# Fitting a minibinder to the dUTPase of Ligilactobacillus faecis

The binder covers a surface of Ligilactobacillus faecis dUTPase formed by the N-terminus, a stretch of helix and loop bearing aromatic, aliphatic and charged side chains, and a basic loop from later in the chain. It is a 93-residue minibinder that meets this surface with five strands and some of their connecting loops. All structures and changes in binding described here come from computation, and none has been measured.

Target sequence: MDITKLAELARRDKTLPLLPLKDPLNEKKASLYAELELNLATFFRSPKEERLKRYCIVLKDFLAIANETKWLYLLLLDEQQIVQFSTKWQTRSLNVLYLILQQQVNKSYFERKSEPLVHAWHIFIKYGLVEAGFTPEQIEEKYYELYA

Starting binder: GERYDLTAYVFKKVNGYNVEIAEVKVEATQIKEIFENGKALLKELGLPDAPYEEFFDELEDSDGDPYYVLELFVKDKDGNEFYFHLELFPIKN

The two are predicted to dock like this:
């Protein structure tokens, strides 16, 4: 999964944010985080036939934050990490998983720290590969369909 | 600050993945040598020589202190793709 390429495509995305900007010069980061939180909720609510599409929208939101913060280098994945994520995942309560994702995203915004965002990113990648059962190829093909 | 810690992360694209191939951290008392070695690496990769300080973006850490970042997306003459992430942290005495 070629994260630098996916991030390049995220930089080209011109979709307007779900929440209107009152102060565009000062609200960019808050808007990107809010977008991620809204689309996380939408993904977990989505019917099966929309799940891969909604998964890719969340990936794009993570990468949009990484582009804005210059944290992209922390979200890169090699092939060994993908294999390790697929083999070490333990199923937990979906409710707790969702709360951890949102808590980590919020913590990253308010504390101005990358580590909670990276943690949420890894959780979300693992969930997609193991629980949702997407392959890296399926994710990339759908992402390119949406953002290329 | 007048002195900086430089950290450099280098990733190579291999079979559609981003693989970390180098991570270098050097203290500010060696910053001139880091830039000279960095220029040599960039020249080996086919990049033009440039003053790194003019290309760094200023950011703010979680404590509100400034630091500086340069991201480079480059190809060498053999078509290998690289991503460089360089950070400069001012040193407090």

In the starting complex, binder Y9, F11, Y83, H85 and E87 surround target Y73. Binder K13, G16, Y17 and N18 meet the target's N-terminus and its residues L76 to E79. Binder D57, L59, V69 and E71 gather around target K70, while binder S62 rests against target R112 and K113.

Every substitution is in the binder. Each variant is built on the running best, initially the starting design, and compared with it.

## The surfaces around target Y73 and R112

F11H changes a strand 1 phenylalanine that lies against target Y73 and L76. The substitution is predicted to be harmless but brings no gain, so it is not kept. Histidine holds on to L76 and loses Y73, while binder Y17 picks up target I82. A smaller, more polar ring appears sufficient, perhaps because other binder residues still cover Y73.

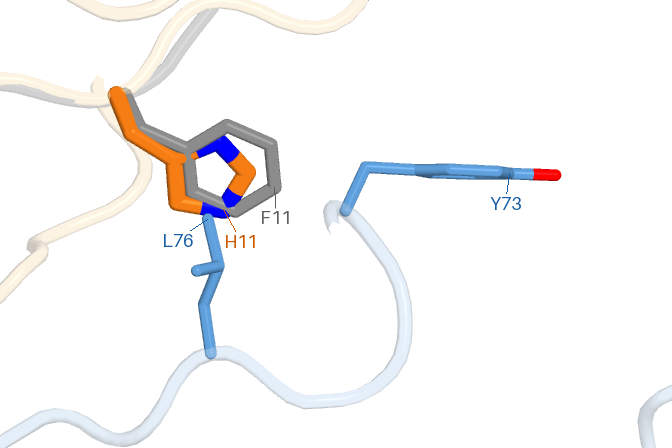
F11H beside target Y73 and L76, with the old side chain in gray, the new one in orange and target residues in blue. Each close-up shows one of several predicted models, with close polar atoms joined by dashes; a bond that most other predictions lack is treated as absent in the text.

G64L adds a branched side chain in strand 4, where glycine only grazes target R112. Predicted affinity is lower. Leucine finds no lasting partner, binder S62 loses target R112 and K113, and binder H85 loses target K70. The added bulk may disturb the neighboring loop that carries S62.

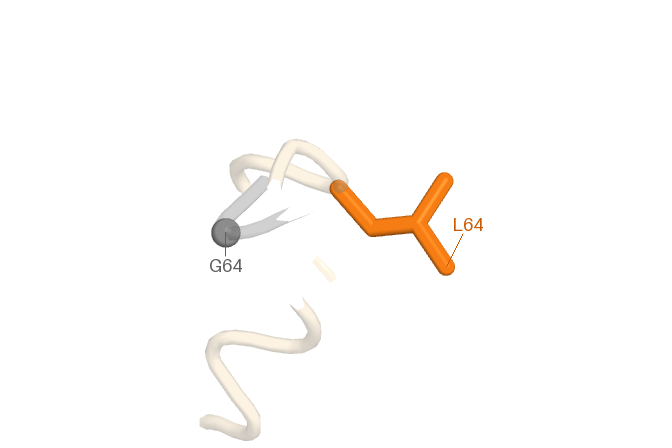
G64L, with the old binder superimposed on the new pose and no target residue near enough to draw.

H85F replaces a strand 5 histidine that touches target K70 and Y73. The variant performs about as well in silico, and the running best stands. Phenylalanine keeps both partners, suggesting that a flat ring serves here without needing histidine's polar nitrogens.

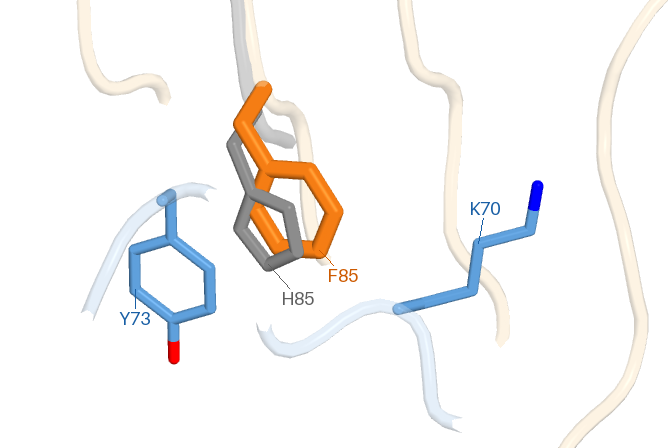
H85F with target K70 and Y73.

F11Q/Y83K replaces two aromatic residues. Binder F11 contacts target Y73 and L76, while Y83, in strand 5, lies against target T4, Y73 and L76 and hydrogen-bonds to the Y73 backbone. The pair is predicted to impair binding severely. No reliable bound arrangement emerges, so new contacts cannot be described. Flexible polar chains probably make a poor cover for this largely nonpolar patch, although the loss cannot be assigned to either substitution.

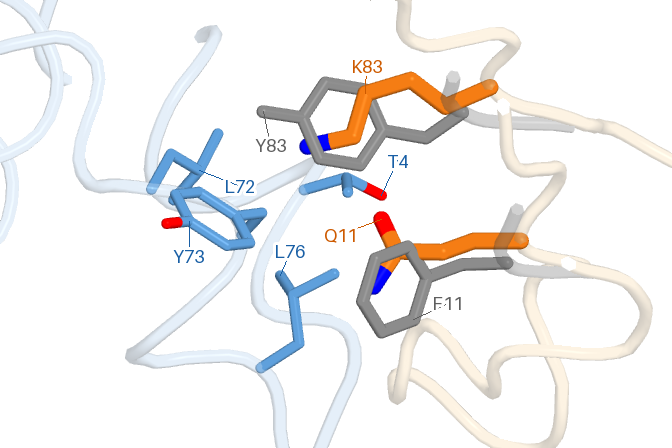
F11Q/Y83K overlaid on the earlier design's pose, with target T4, L72, Y73 and L76.

G64A adds just a methyl group to the glycine that brushes target R112. This variant underperforms in silico. Alanine makes no stable contact, and binder S62 loses target K113. Since both a small and a large nonpolar side chain carry a cost, the site may depend on glycine's backbone freedom or have very little room.

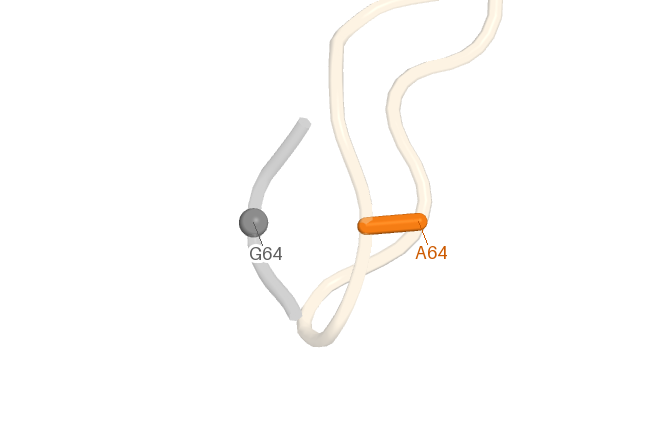
G64A, with the old binder fitted onto the new pose and no target residue within drawing range.

## The target's N-terminus and the loop at L76 to D78

N18Y alters a well-connected residue in strand 2. The asparagine hydrogen-bonds to target T4 and to the backbone of I3 and T4, nestles against T4 and L76, and pairs its own backbone with that of L77. The substitution is predicted to diminish binding. Tyrosine keeps the T4 and L76 contacts and a hydrogen bond to T4, but the bonds to the target backbone disappear. Binder E53 also comes close to the like-charged target E8. A compact amide probably fits the exposed backbone in a way that a long ring cannot.

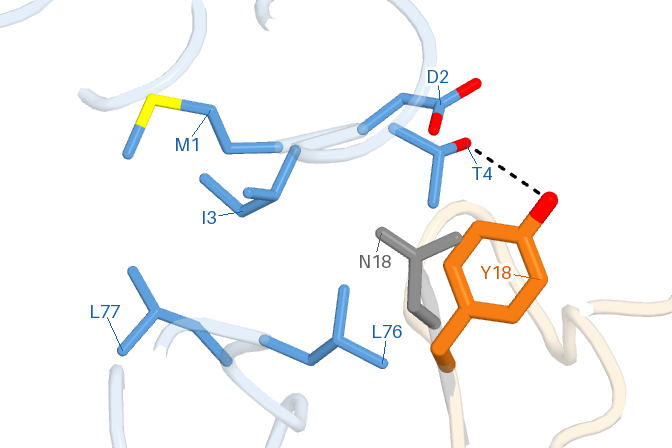
N18Y among target M1, D2, I3, T4, L76 and L77.

N18Y/H85I combines that replacement of the hydrogen-bonding asparagine with a change to the histidine beside target K70 and Y73. Predicted affinity is much lower. Y18 bonds to target D2 and T4 but again lacks the backbone bonds, and I85 touches only Y73. Binder G16 loses its backbone bond to target D2, and binder E53 and E81 approach acidic target residues. The drop exceeds that of N18Y alone, which suggests that isoleucine adds a cost, at least in this combination.

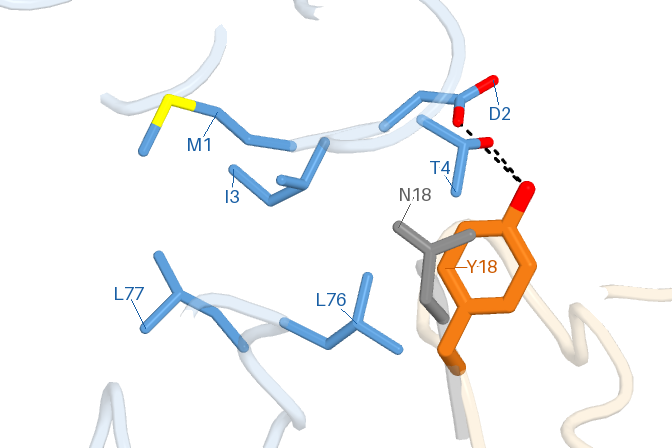
The N18Y substitution of the double variant, with target M1, D2, I3, T4, L76 and L77.

V19R/G64D places charges at two marginal contacts: V19 in strand 2 skims target D78, and G64 skims target R112. Together they are predicted to be harmless, and neither is carried forward. R19 forms a salt bridge with D78, and D64 forms one with R112. These attractions may offset the cost of giving up glycine, though their separate effects are unknown.

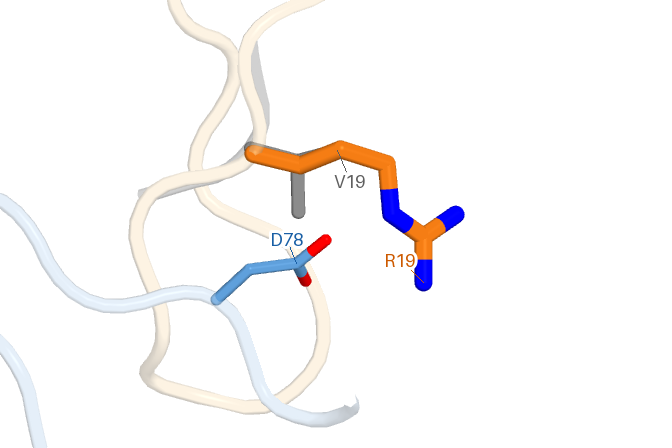
V19R next to target D78.

## The binder's periphery and the contacts near target K70

E87A shortens a strand 5 glutamate that hydrogen-bonds to target Y73. It is predicted to improve binding, and the variant becomes the running best. Alanine has no persistent target contact, binder F55 now meets target R11, and binder H85 loses target K70. One possible explanation is that holding a carboxylate partly away from water costs more than its hydrogen bond repays. The binder may also settle into a slightly different position.

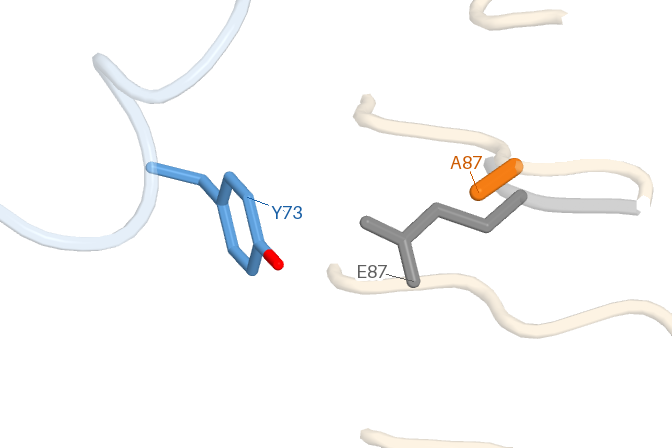
E87A and target Y73.

Q30A/P48E, built on the E87A design, changes two loop residues that have no regular contact with the target. The variant outperforms the running best in silico and takes its place, so subsequent variants carry Q30A/P48E/E87A. Neither new residue engages the target, and binder F73 loses a contact with target T4. The contacts do not explain the gain, and neither substitution can be credited alone.

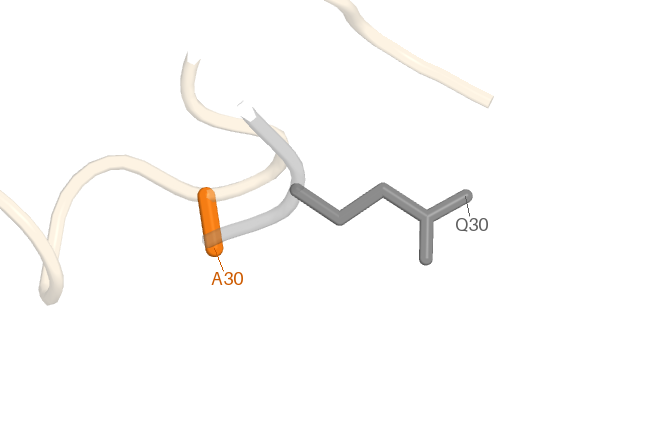
Q30A, with the old binder aligned to the new pose and no target residue close enough to show.

E71Q removes the charge from a strand 4 glutamate that lies along target K70 and forms a salt bridge with it. Predicted affinity is essentially unchanged, and E71 stays. Glutamine makes only a glancing contact with K70. The bridge therefore seems dispensable, perhaps because binder D57 also offers the lysine a negative charge.

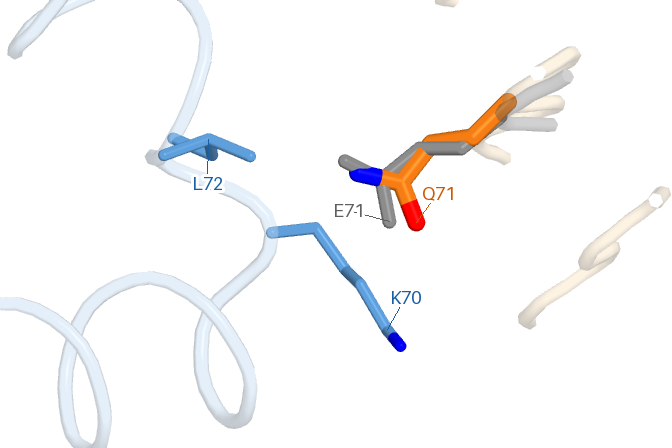
E71Q near target K70 and L72.

E71Y puts an aromatic ring in place of the same partner of target K70. This is predicted to be very harmful. Tyrosine still touches K70, but binder F55 loses target R11 and binder F73 loses target L72. Because neutral glutamine is tolerated, the likelier cause is the ring's bulk, which may push neighboring residues out of position.

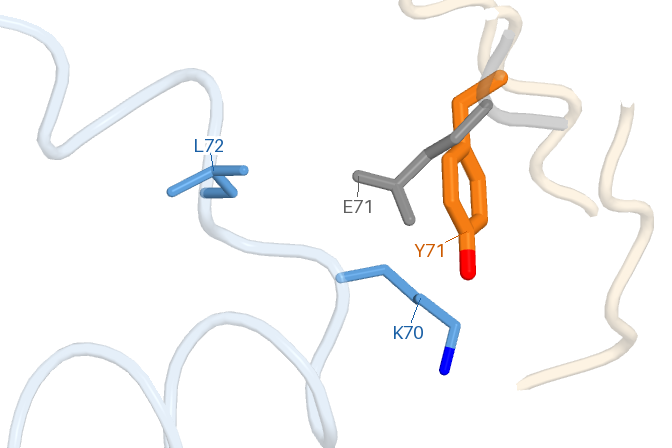
E71Y near target K70 and L72.

## Strand 2 and its supporting contacts

Y17V shrinks a strand 2 tyrosine that spreads over target M1, D78, E79 and I82. The change is predicted to be harmless, and the running best is retained. Valine keeps D78 and E79 only. Elsewhere, some polar contacts are lost and others appear, including a salt bridge from binder E60 to target R112. The ring's reach to M1 and I82 apparently adds little, or these adjustments make up for it.

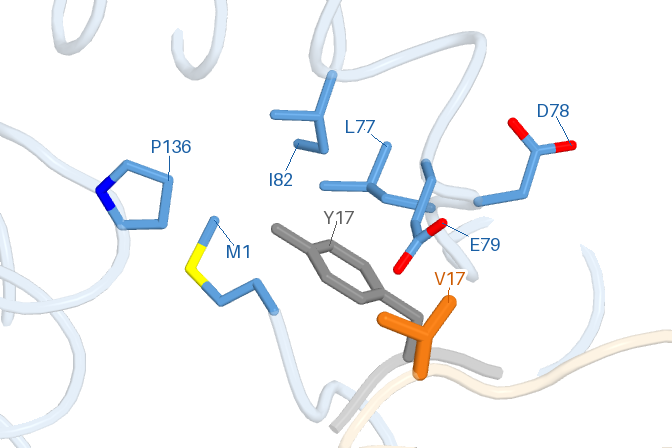
Y17V with target M1, L77, D78, E79, I82 and P136.

H85I/P90Y alters two strand 5 residues: H85, which now touches only target Y73, and P90, which has no settled target partner. The variant underperforms by a wide margin in silico. I85 still meets Y73, and Y90 gains no partner. Binder F55 loses target R11, and binder F73 and Y83 both lose target L72. Isoleucine's branched shape may fit less well than a flat ring, consistent with N18Y/H85I, but replacing the proline could also contribute.

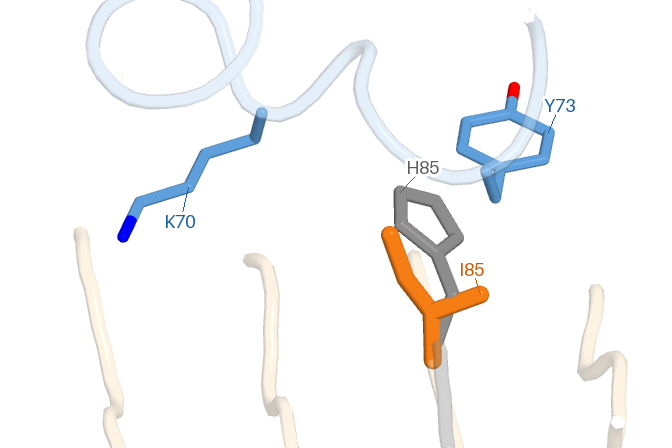
H85I with target K70 and Y73.

N18L/F73W replaces the asparagine that bonds to target I3, T4 and L77, and enlarges a strand 4 phenylalanine lying against target R11 and L72. The combination is predicted to diminish binding sharply. Leucine touches T4 and L76 but makes none of the hydrogen bonds. Tryptophan keeps L72 and trades R11 for T4. As with N18Y, the missing backbone bonds are a plausible cause, although the larger ring may share responsibility.

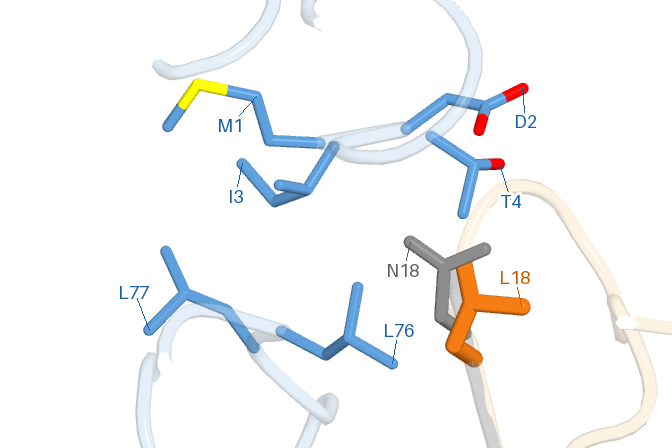
N18L among target M1, D2, I3, T4, L76 and L77.

G16R/Y17F changes a loop glycine whose backbone bonds to target M1 and D2, along with the tyrosine covering target M1, D78, E79 and I82. Predicted affinity stays about level, and the pair is not adopted. R16 preserves the backbone bonds and adds salt bridges to target E137 and E140, while F17 keeps its partners apart from M1. The bridge from binder E71 to target K70 is lost. The new charge pairs may yield little because water competes for such groups at the rim of an interface.

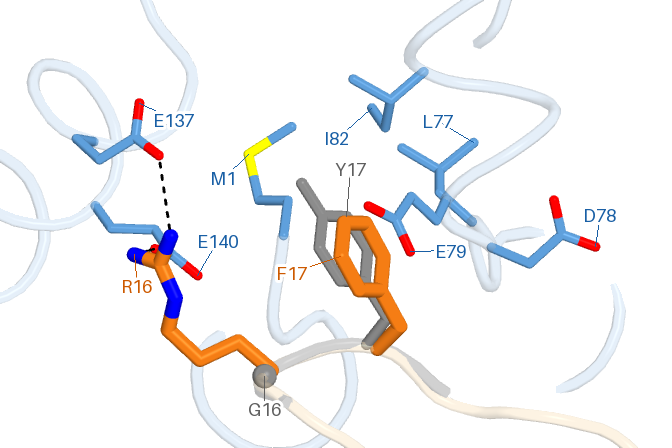
G16R/Y17F with target M1, L77, D78, E79, I82, E137 and E140.

K13F/V69E replaces a strand 1 lysine that forms a salt bridge with target D2 and a strand 4 valine that rests on target K70. The pair is predicted to impair binding greatly. F13 still touches D2 but cannot pair with its charge, and E69 touches K70 without forming a bridge. Binder G16 and N18 lose bonds to the target's N-terminal backbone, and binder E81 approaches the like-charged D2. The N-terminal network may have loosened, or another acid may crowd binder D57 and E71; this variant cannot separate the possibilities.

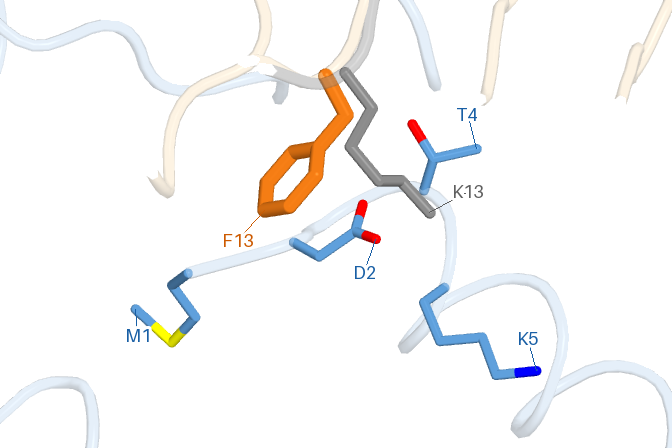
K13F beside target M1, D2, T4 and K5.

Y17W/L59D enlarges the ring over target M1, D78, E79 and I82, and puts an acid in place of a strand 3 leucine that touches target K70. The result is a lower predicted affinity. Tryptophan extends to target L77 and P136, but D59 leaves K70 for a salt bridge with target K29, and binder S62 loses a hydrogen bond to target R112. Lost nonpolar contact with K70 may outweigh the ring's wider reach, though neither substitution is tested alone.

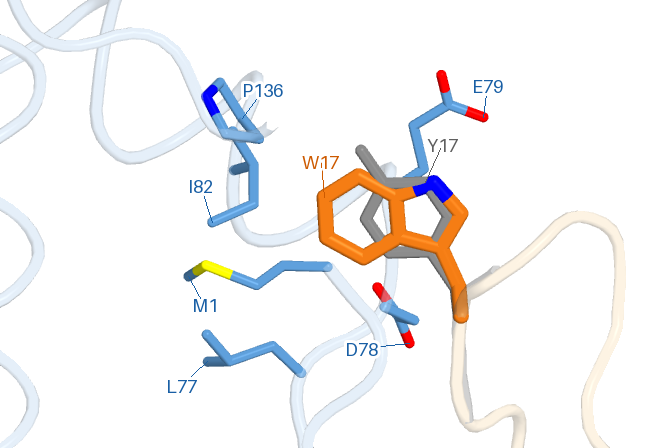
Y17W with target M1, L77, D78, E79, I82 and P136.

## What the target wants from a binder

The best design overall is Q30A/P48E/E87A, which outperforms the starting binder in silico and has a confidently modelled interface.

Final binder: GERYDLTAYVFKKVNGYNVEIAEVKVEATAIKEIFENGKALLKELGLEDAPYEEFFDELEDSDGDPYYVLELFVKDKDGNEFYFHLALFPIKN

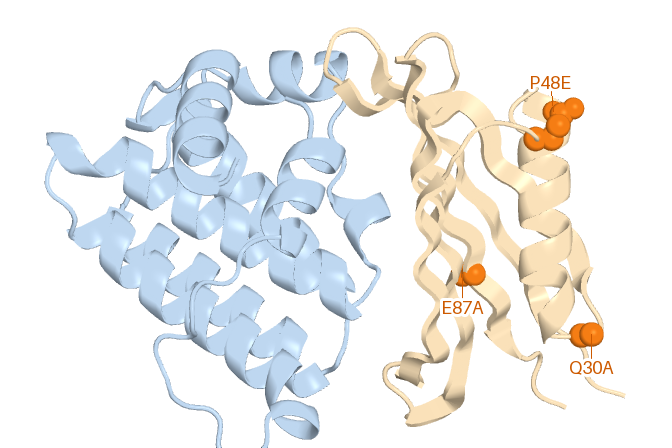
The whole final complex, with the target in pale blue, the binder in pale orange and side chains that differ from the start as orange spheres.

The predictions favor an aromatic cover over target L72, Y73 and L76, supplied by binder Y9, F11, F73, Y83 and H85. Histidine and phenylalanine both serve at positions 11 and 85. Variants with isoleucine at 85, or with flexible polar chains at both 11 and 83, fare badly. At position 87, alanine is preferred to a hydrogen-bonding glutamate.

At the target's N-terminus, the predictions favor keeping the backbone hydrogen bonds made by binder residues 16 and 18, with asparagine at 18. Binder K13 is also worth retaining opposite target D2, although its contribution is not isolated. Position 17 is more permissive and accepts even valine.

Around target K70, the favored arrangement retains binder D57, the nonpolar L59 and V69, and glutamate or glutamine at 71. Tyrosine at 71 is to be avoided, as are alanine and leucine in place of binder G64. Extra salt bridges at the rim bring no net predicted gain in these variants, whereas the loop pair A30 and E48 is favored for reasons the contacts do not reveal.